The target is an invasion associated locus B family protein from Acinetobacter, possibly a single domain of it. The site considered here takes in strands and loops near its N-terminus and a helix near its C-terminus.

Target sequence: MSKGPISILHVNHQYIVNIGEKHLKDNPAFIHIDNKEILQEREGLFRNGSELIKQFKGGNYAFTRFQNNKKQLIENKISLDGFTDAFNDMEAQFSKLGADRNYSF

The binder is a nanobody, numbered sequentially along its chain rather than by an antibody scheme.

Starting sequence: QVQLVESGGGLVQPGGSLRLSCAASGFTLSNYGMSWVRQAPGEGFEWVSSILSSGTTYDGDSAKGRFTTSRDDAKNTLYLQMSNLQPEDTGVYYCATAVGFTGFQLFASWGQGTQVTVSS

Backbone model:
């Protein structure tokens, strides 16, 4: 598993996206998809990740950069090939678990 | 309704041990791959370990040799046995159903977490 993965969590009715891990306190993480605008958030925490997810579905590569808590610069080039299929599988799991029970949020 | 409830966290000194539990309700835990993940304040999520429906386990780099993931199907409960804990292990620990591929971790469901604090 590569260092500094992208994590997506389905929380209630929205998605949280985290870029990287073990960040240097208060430092930003940066991401851009292909040649699009660089986005950033403190310690990589995008509390509303909907725009990033749209870009993941439409893009080829995500480029990430952050400084970890050991002051190392971590950079990744992550293929988005297969992202839409994996995202749909996550949504199917979420729906199946909810649909099998009286699911309440 | 589907729920995952983590418990067993607490304050422990370096070198100590804790066993975390994840009680599942509303679904049969062993039908899914499950993962433990953690997050310290201001950090991203870090994958700790996974257990497949078959019972096969996989450990992240930080967990190798120190943490053991197991499952009790009769109690519909997932466990994380942690030993030789260090301050760097401090964080909120979540159990989750997850889908992953290279560079991504996608979590479909998770609990509210249990706090682990390692401090002298």
């Amino acid at each position: 598993m590569s260092k500094g993965p992208i994590s997506i969590l389905h929380v209630n009715h929205q998605y949280i996206v985290n870029i990287g891990e073990k960040h240097l306190k208060d430092n930003p993480a940066f991401i851009h998809i292909d040649n699009k605008e660089i986005l950033q958030e403190r310690e990589g925490l995008f509390r509303n990740g909907s725009e990033l997810i749209k870009q993941f579905k439409g893009g080829n590569y995500a480029f990430t950069r952050f400084q970890n808590n050991k002051k190392q610069l971590i950079e990744n080039k992550i293929s988005l090939d297969g992202f839409t299929d994996a995202f749909n599988d996550m949504e199917a799991q979420f729906s199946k678990l909810g649909a099998d029970r009286n699911y309440s949020f | 309704q589907v729920q995952l409830v983590e418990s067993g966290g607490g304050l422990v000194q370096p070198g100590g041990s804790l066993r975390l539990s994840c009680a599942a309700s509303g679904f049969t835990l062993s039908n899914y791959g499950m993962s433990w993940v953690r997050q310290a304040p201001g950090e991203g999520f870090e994958w700790v370990s996974s257990i497949l429906s078959s019972g096969t386990t996989y450990d992240g780099d930080s967990a190798k040799g120190r943490f053991t993931t197991s499952r009790d199907d009769a109690k519909n409960t997932l466990y994380l046995q942690m030993s030789n804990l260090q301050p760097e292990d401090t964080g909120v620990y979540y159990c989750a159903t997850a889908v992953g591929f290279t560079g991504f971790q996608l979590f479909a469901s998770w609990g509210q977490g249990t706090q682990v604090t390692v401090s002298s």

All structures and outcomes here are computed rather than measured, so real binding may differ. The starting design, which has no reliably predicted pose, is the first running best.

## Variant 1

Q: Is the target predicted to be bound less tightly after F107S?

A: Yes, less tightly. A small polar side chain replaces an aromatic ring in CDR3. Neither design docks convincingly, so contacts cannot explain the drop, and the replacement is discarded.

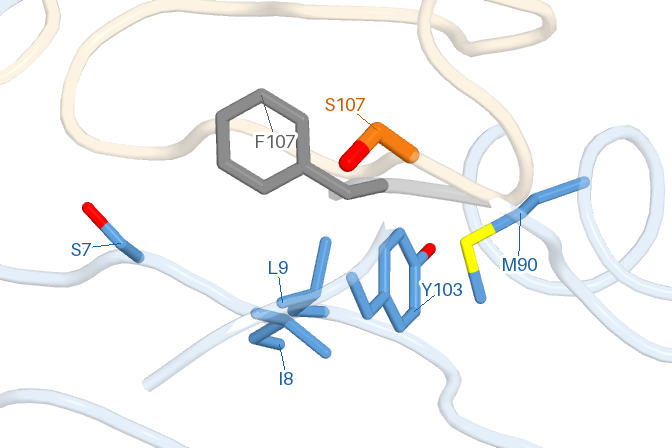
F107S near target Ser7, Ile8 and Leu9, with the old side chain gray, the new one orange and target residues blue. These views use one predicted model apiece and draw its polar contacts as dashes; the description keeps to bonds found in a majority of the models.

## Variant 2

Q: Is the T97I variant predicted to be a stronger binder?

A: No, it binds about as well in the model. Exchanging a hydroxyl for more hydrocarbon at the base of CDR3 leaves the pose uncertain. The binder keeps Thr97.

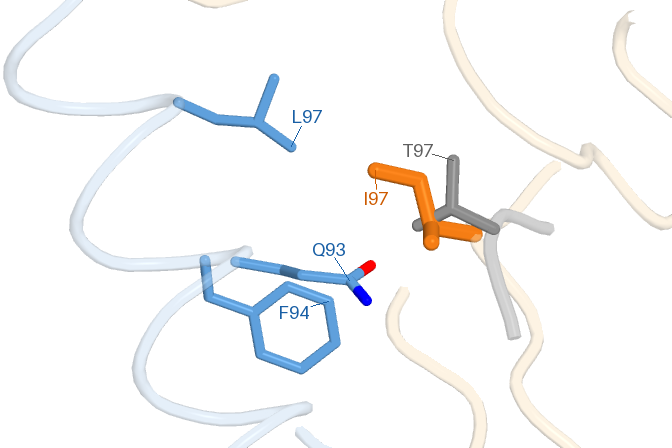
T97I near target Gln93, Phe94 and Leu97.

## Variant 3

Q: What happens to predicted binding with F101W, L106Q and A108P?

A: It gets weaker. CDR3 receives a larger ring, a polar amide and a rigid proline. With no dependable pose, the cause is unclear, and none is kept.

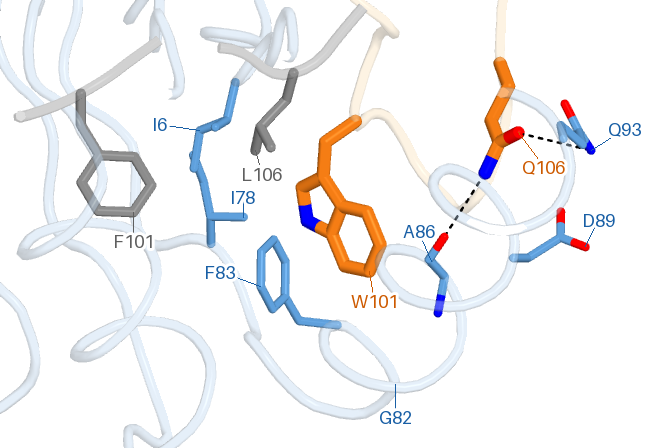
F101W and L106Q near target Phe83, Ala86 and Gln93, with the old binder laid onto the new pose.

## Variant 4

Q: What consequence does S109N have for modelled binding?

A: Binding becomes stronger, and a credible pose appears. Asn109, late in CDR3, rests against target Leu97. Its longer side chain may help seat the loop beside the helix, though there is no reliable earlier pose for comparison. This variant becomes the running best.

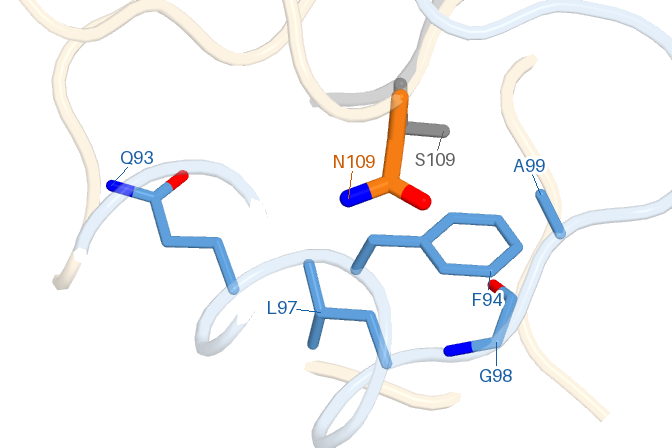
S109N near target Phe94, Leu97 and Gly98.

## Variant 5

Q: Is the target expected to be held less tightly after Y58S?

A: No, more tightly. In CDR2, Tyr58 only grazes target Met1, and serine makes no consistent contact. Elsewhere, binder Thr97 and Val99 gain packing on target Phe94, while binder Leu106 leaves target Ala86 and binder Glu46 nears the like-charged target Glu21. The benefit may be indirect, with the smaller side chain letting the binder resettle. Y58S is carried forward.

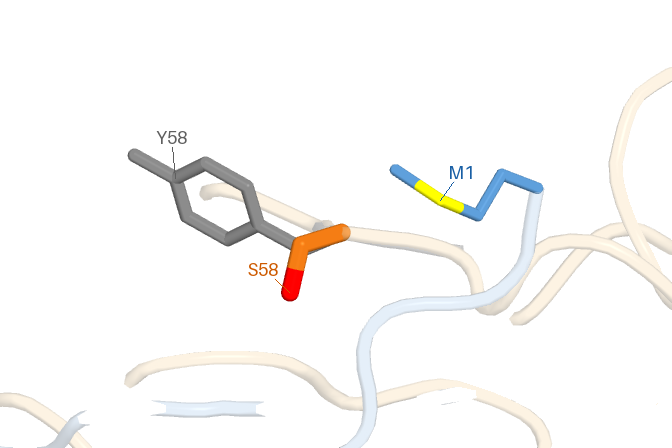
Y58S beside target Met1.

## Variant 6

Q: Does F107I give a stronger predicted binder?

A: No, it binds about as well. Either binder residue forms backbone hydrogen bonds with target Ile8 and His10, while side-chain packing shifts from target Ser7 to Leu9. Binder Thr97 and Val99 lose target Phe94. The preserved backbone pairing may explain the tolerance, and Phe107 stays.

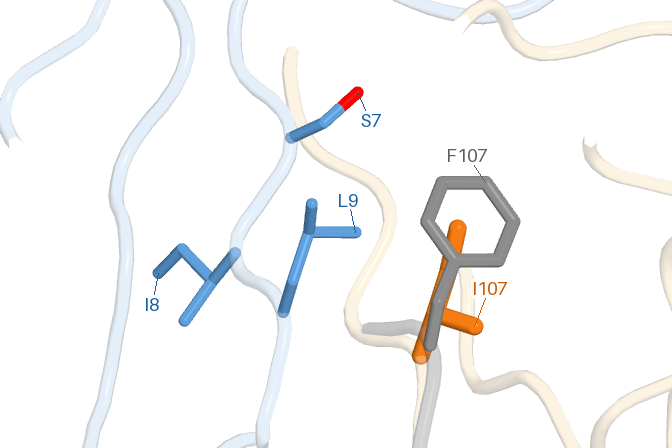
F107I beside target Ser7, Ile8 and Leu9.

## Variant 7

Q: How does computed binding respond to Y32E, G103L and F104W?

A: It gets much weaker, and the pose becomes unreliable. In the running best, Tyr32 of CDR1 lies against target Gln93 and Leu97, and binder Gly103 hydrogen-bonds to the backbone of target Ile6. Binder Phe104 sits among target Ile6, Ile8, Phe56, Ile78, Leu80 and Phe83. Tryptophan might overfill that hydrophobic pocket, but any of the three replacements could be responsible. All are dropped.

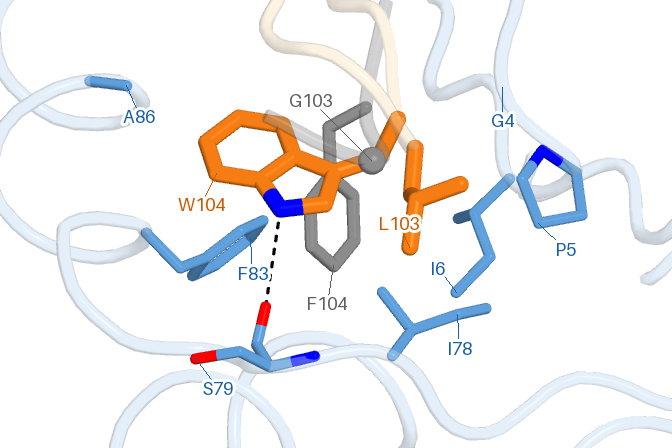
F104W and G103L near target Ile6, Ile78 and Phe83.

## Variant 8

Q: What do Y32F, G103T and N109S do to predicted binding?

A: Binding becomes far weaker, again without a trustworthy pose. The binder loses a hydroxyl at 32, gains a branched side chain where Gly103 pairs with target Ile6, and gives up the asparagine touching target Leu97. Undoing S109N plausibly contributes, but is not tested alone. The running best stands.

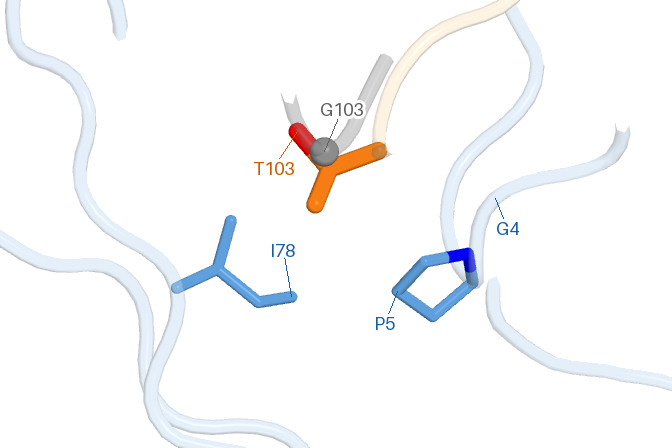
G103T near target Gly4, Pro5 and Ile78.

## Variant 9

Q: Will the modelled grip on the target loosen after L106A and A108S?

A: No, it tightens greatly. In CDR3, Leu106 touches target Ile8 and Met90, whereas alanine touches Met90 and Phe94. Binder Ser108 retains alanine's contact with target Phe94 and adds packing and a hydrogen bond to target His10. Binder Gln105 also gains a hydrogen bond to target Ser7.

Less bulk and a new hydroxyl may fit the loop better between strand and helix, though the credit cannot be divided. Both replacements enter the running best.

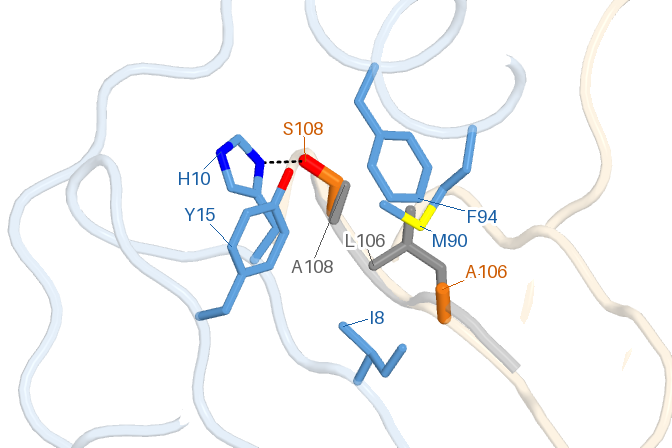
L106A and A108S among target Ile8, His10, Met90 and Phe94.

## Variant 10

Q: Is the F104L variant expected to bind more strongly?

A: No, it is a much weaker binder, with no secure pose. Binder Phe104 contacts target Ile6, Ile8, Phe56, Leu80 and Phe83. Leucine is also hydrophobic, so this single replacement suggests that the pocket needs the ring's size and flat shape. Phe104 stays.

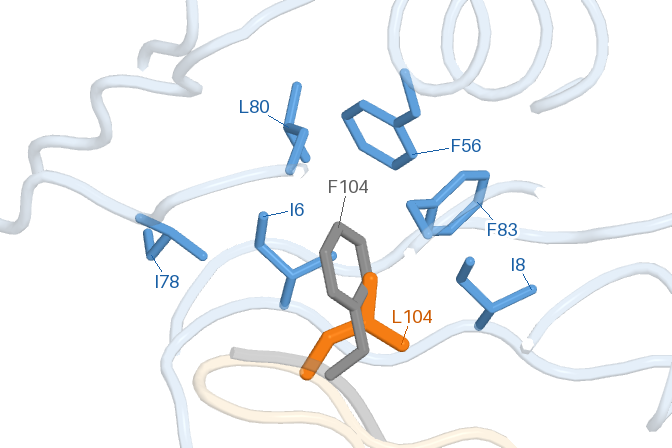
F104L among target Ile6, Ile8, Phe56, Leu80 and Phe83.

## Variant 11

Q: What happens to predicted binding if we go with F27Y, G103R and F107L?

A: It gets weaker. Tyr27 in CDR1 touches target Leu97 just as phenylalanine does. Binder Arg103 loses glycine's backbone bond to target Ile6, instead lying against target Pro5 and Ile78 and hydrogen-bonding to Asn76. Binder Leu107 keeps its backbone bonds and adds target Leu9. The lost pairing may outweigh the additions, although no replacement is isolated. None is kept.

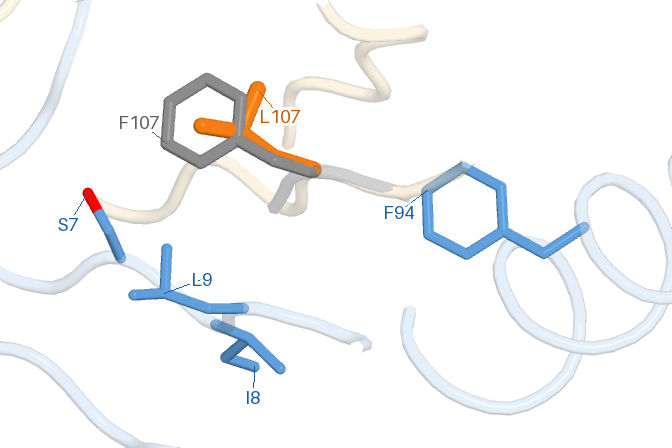
F107L near target Ser7, Ile8 and Leu9.

## Variant 12

Q: What consequence do Y32T, A106L and S108V have for computed binding?

A: Binding becomes much weaker. Binder Thr32 loses tyrosine's contact with target Leu97 and only brushes Phe94. Binder Leu106 trades target Phe94 for Phe87, while binder Val108 adds target Met90 but lacks serine's hydroxyl for bonding to His10. The bond from binder Gln105 to target Ser7 also disappears. These losses probably add up, and the variant is discarded.

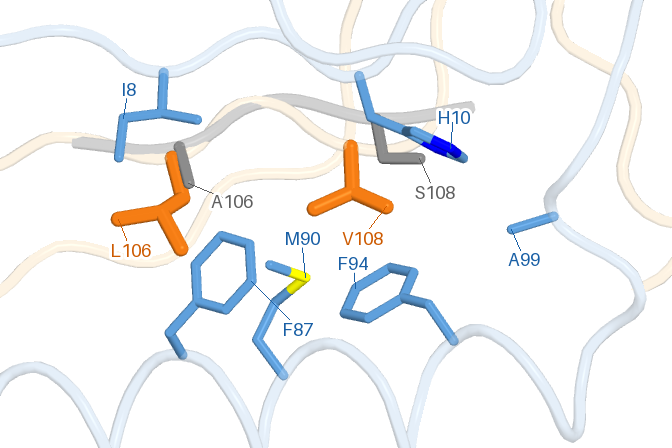
S108V and A106L near target His10, Phe87, Met90 and Phe94.

## Variant 13

Q: Is the target predicted to be bound less tightly after N109D?

A: Yes, less tightly. Binder Asp109 keeps target Leu97 and adds packing on target Ala99, plus a hydrogen bond to its backbone. Those gains do not explain the decline. Placing a charge against a nonpolar surface may be costly, and Asn109 stays.

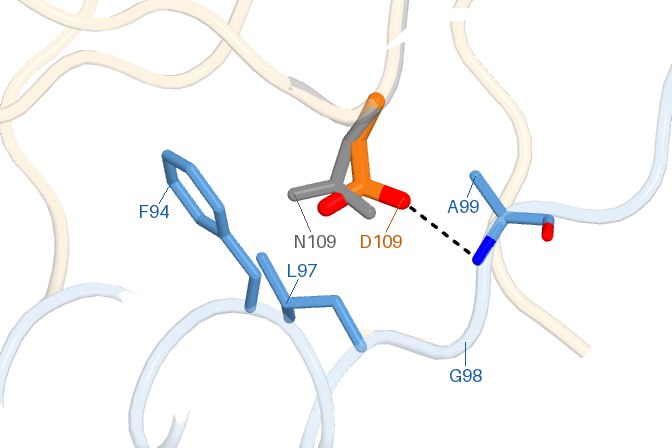
N109D near target Leu97, Gly98 and Ala99.

## Variant 14

Q: Is the variant with Y32W and F107L a stronger binder in the model?

A: No, it is weaker. Binder Trp32 adds target Gln93 to its Leu97 contact, and binder Leu107 adds target Leu9 while keeping its backbone bonds. Binder Gln105, however, loses its packing and hydrogen bond with target Ser7, gaining a backbone bond to Lys3. That shift may hurt, but cannot be assigned to either replacement. Both are dropped.

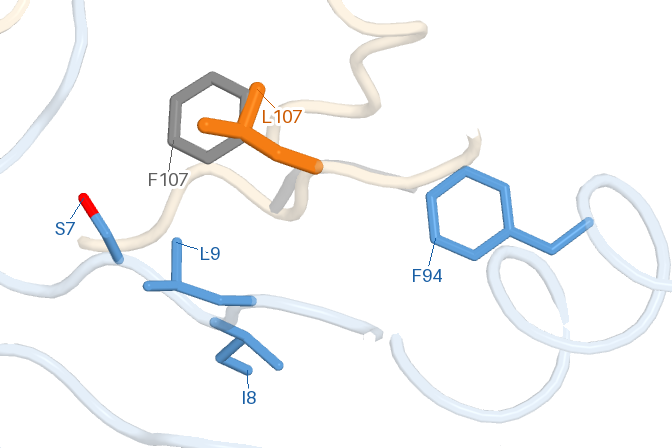
F107L beside target Ser7, Ile8 and Leu9.

## Variant 15

Q: What happens to expected binding with T97L, T102I and S108T?

A: It gets weaker, although these CDR3 positions change their contacts little. Binder residue 97 still meets target Leu97, 102 still skims target Ile78, and 108 keeps target His10 and Phe94. Nearby, binder Ala106 loses target Phe94 and binder Asn109 loses target Leu97, suggesting that added bulk nudges the loop off the helix. The running best is unchanged.

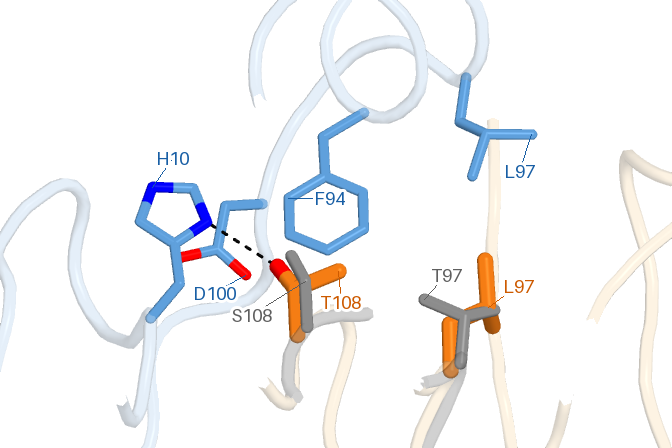
S108T and T97L near target His10, Phe94 and Leu97.

## Variant 16

Q: What effect do Y32L, G103D and F104M have on predicted binding?

A: Binding becomes far weaker, and the pose is no longer dependable. The binder loses one ring from target Leu97 and another from the hydrophobic pocket, and gains a charge beside target Ile6. Flexible methionine may fill the pocket poorly, though the other replacements could contribute. None is retained.

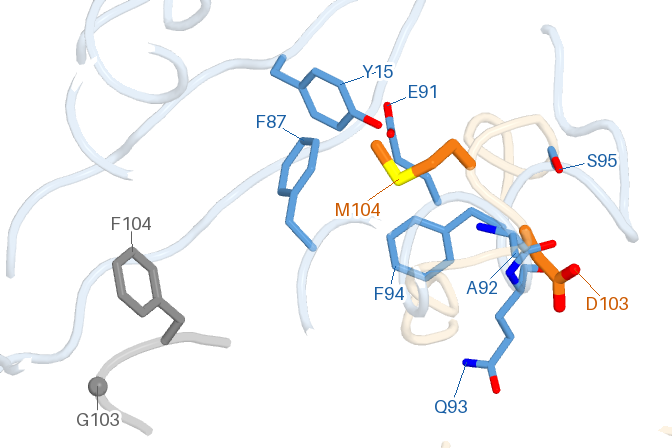
F104M and G103D with target Tyr15, Phe87 and Phe94 drawn, the variant laid onto the earlier design's pose.

## Variant 17

Q: Will the target be held less tightly in the model after F104Y?

A: Yes, much less tightly, with no convincing pose. Tyrosine adds just a hydroxyl to binder Phe104, but the pocket around target Phe56, Leu80 and Phe83 probably offers it neither room nor a hydrogen-bond partner. Phenylalanine stays.

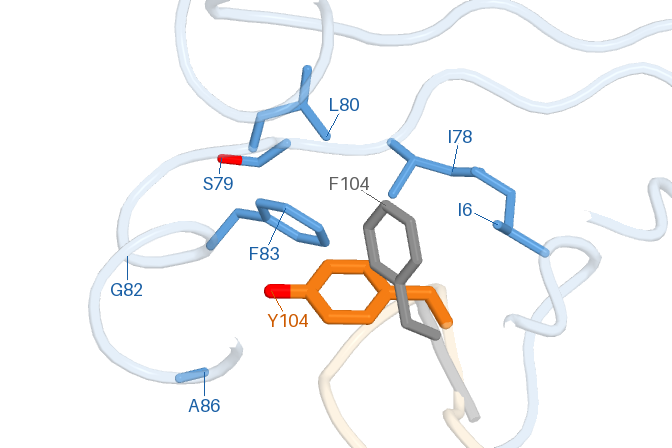
F104Y near target Ile6, Leu80 and Phe83.

## Variant 18

Q: Is the variant with S54D, Q105M and S108Y predicted to be a stronger binder?

A: Yes, stronger. Position 54 in CDR2 has no lasting contact before or after. Binder Met105 gives up glutamine's contacts with target Ser7 but packs against Met1, Lys3 and Gly4, preserving backbone bonds to Ile6 and Ile8. Binder Tyr108 bonds to target His10 through its backbone and, beyond serine's His10 and Phe94, reaches target Tyr15, Met90, Glu91 and Ser95.

Broader packing is a likely explanation, though no replacement is tested alone. All three join the running best.

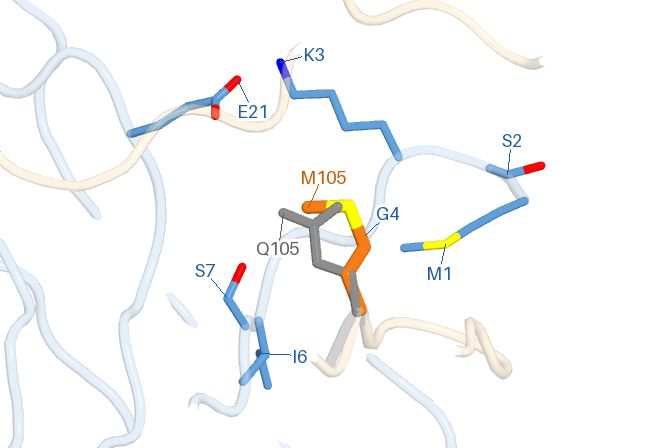
Q105M near target Met1, Lys3, Gly4 and Ser7.

## Variant 19

Q: What happens to modelled binding if we go with F107V?

A: It gets weaker. Binder Val107 keeps the backbone bonds to target Ile8 and His10 but trades target Met1 for Leu9. Binder Met105 loses target Gly4, and binder Tyr108 loses its bond to target His10. Despite new helix contacts from binder Ala106 and Asn109, valine may be too small to support this arrangement. Phe107 stays.

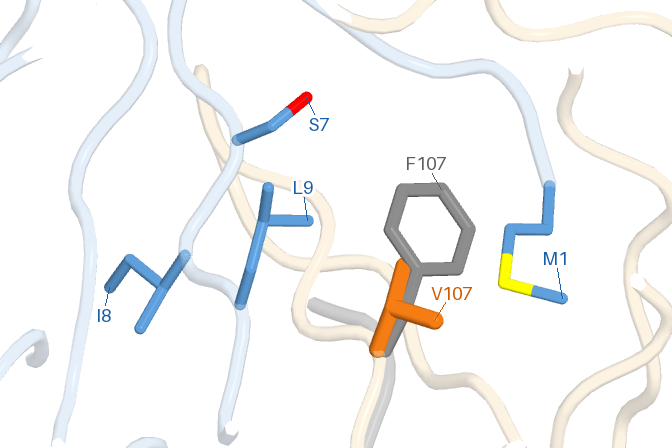
F107V near target Met1, Ser7, Ile8 and Leu9.

## What the target wants

The best design overall is variant 18, with a confident modelled interface and far stronger predicted binding than the start. It differs from the start by S54D, Y58S, Q105M, L106A, A108Y and S109N.

Final sequence: QVQLVESGGGLVQPGGSLRLSCAASGFTLSNYGMSWVRQAPGEGFEWVSSILSDGTTSDGDSAKGRFTTSRDDAKNTLYLQMSNLQPEDTGVYYCATAVGFTGFMAFYNWGQGTQVTVSS

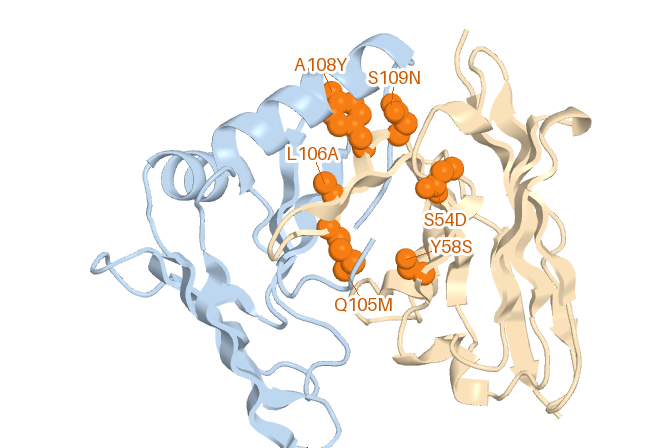
The final complex, with the target pale blue, the binder pale orange and side chains that differ from the start as orange spheres.

The predictions favor a CDR3 that pairs with the target's first strand, with binder residues 103, 105 and 107 making backbone bonds to target Ile6, Ile8 and His10. The clearest side-chain preference is binder Phe104, in the pocket of target Ile6, Ile8, Phe56, Leu80 and Phe83. Binder position 107 suits a sizeable hydrophobic residue, with isoleucine matching phenylalanine in an earlier design.

Against the helix around target Met90, Phe94 and Leu97, the predictions favor neutral Asn109 on the binder and, as parts of combined changes, small Ala106 and broad Tyr108. Binder Met105 covers the target's N-terminus, and a small serine is preferred at binder position 58. In the framework, binder Glu46 and Asp61 form salt bridges with target Lys22 and Lys3, though neither is tested.

The predictions argue against leucine or tyrosine at binder position 104, valine or serine at 107, and aspartate at 109. Binder Tyr32 and Gly103 also seem best left alone, although they are only ever replaced alongside other residues.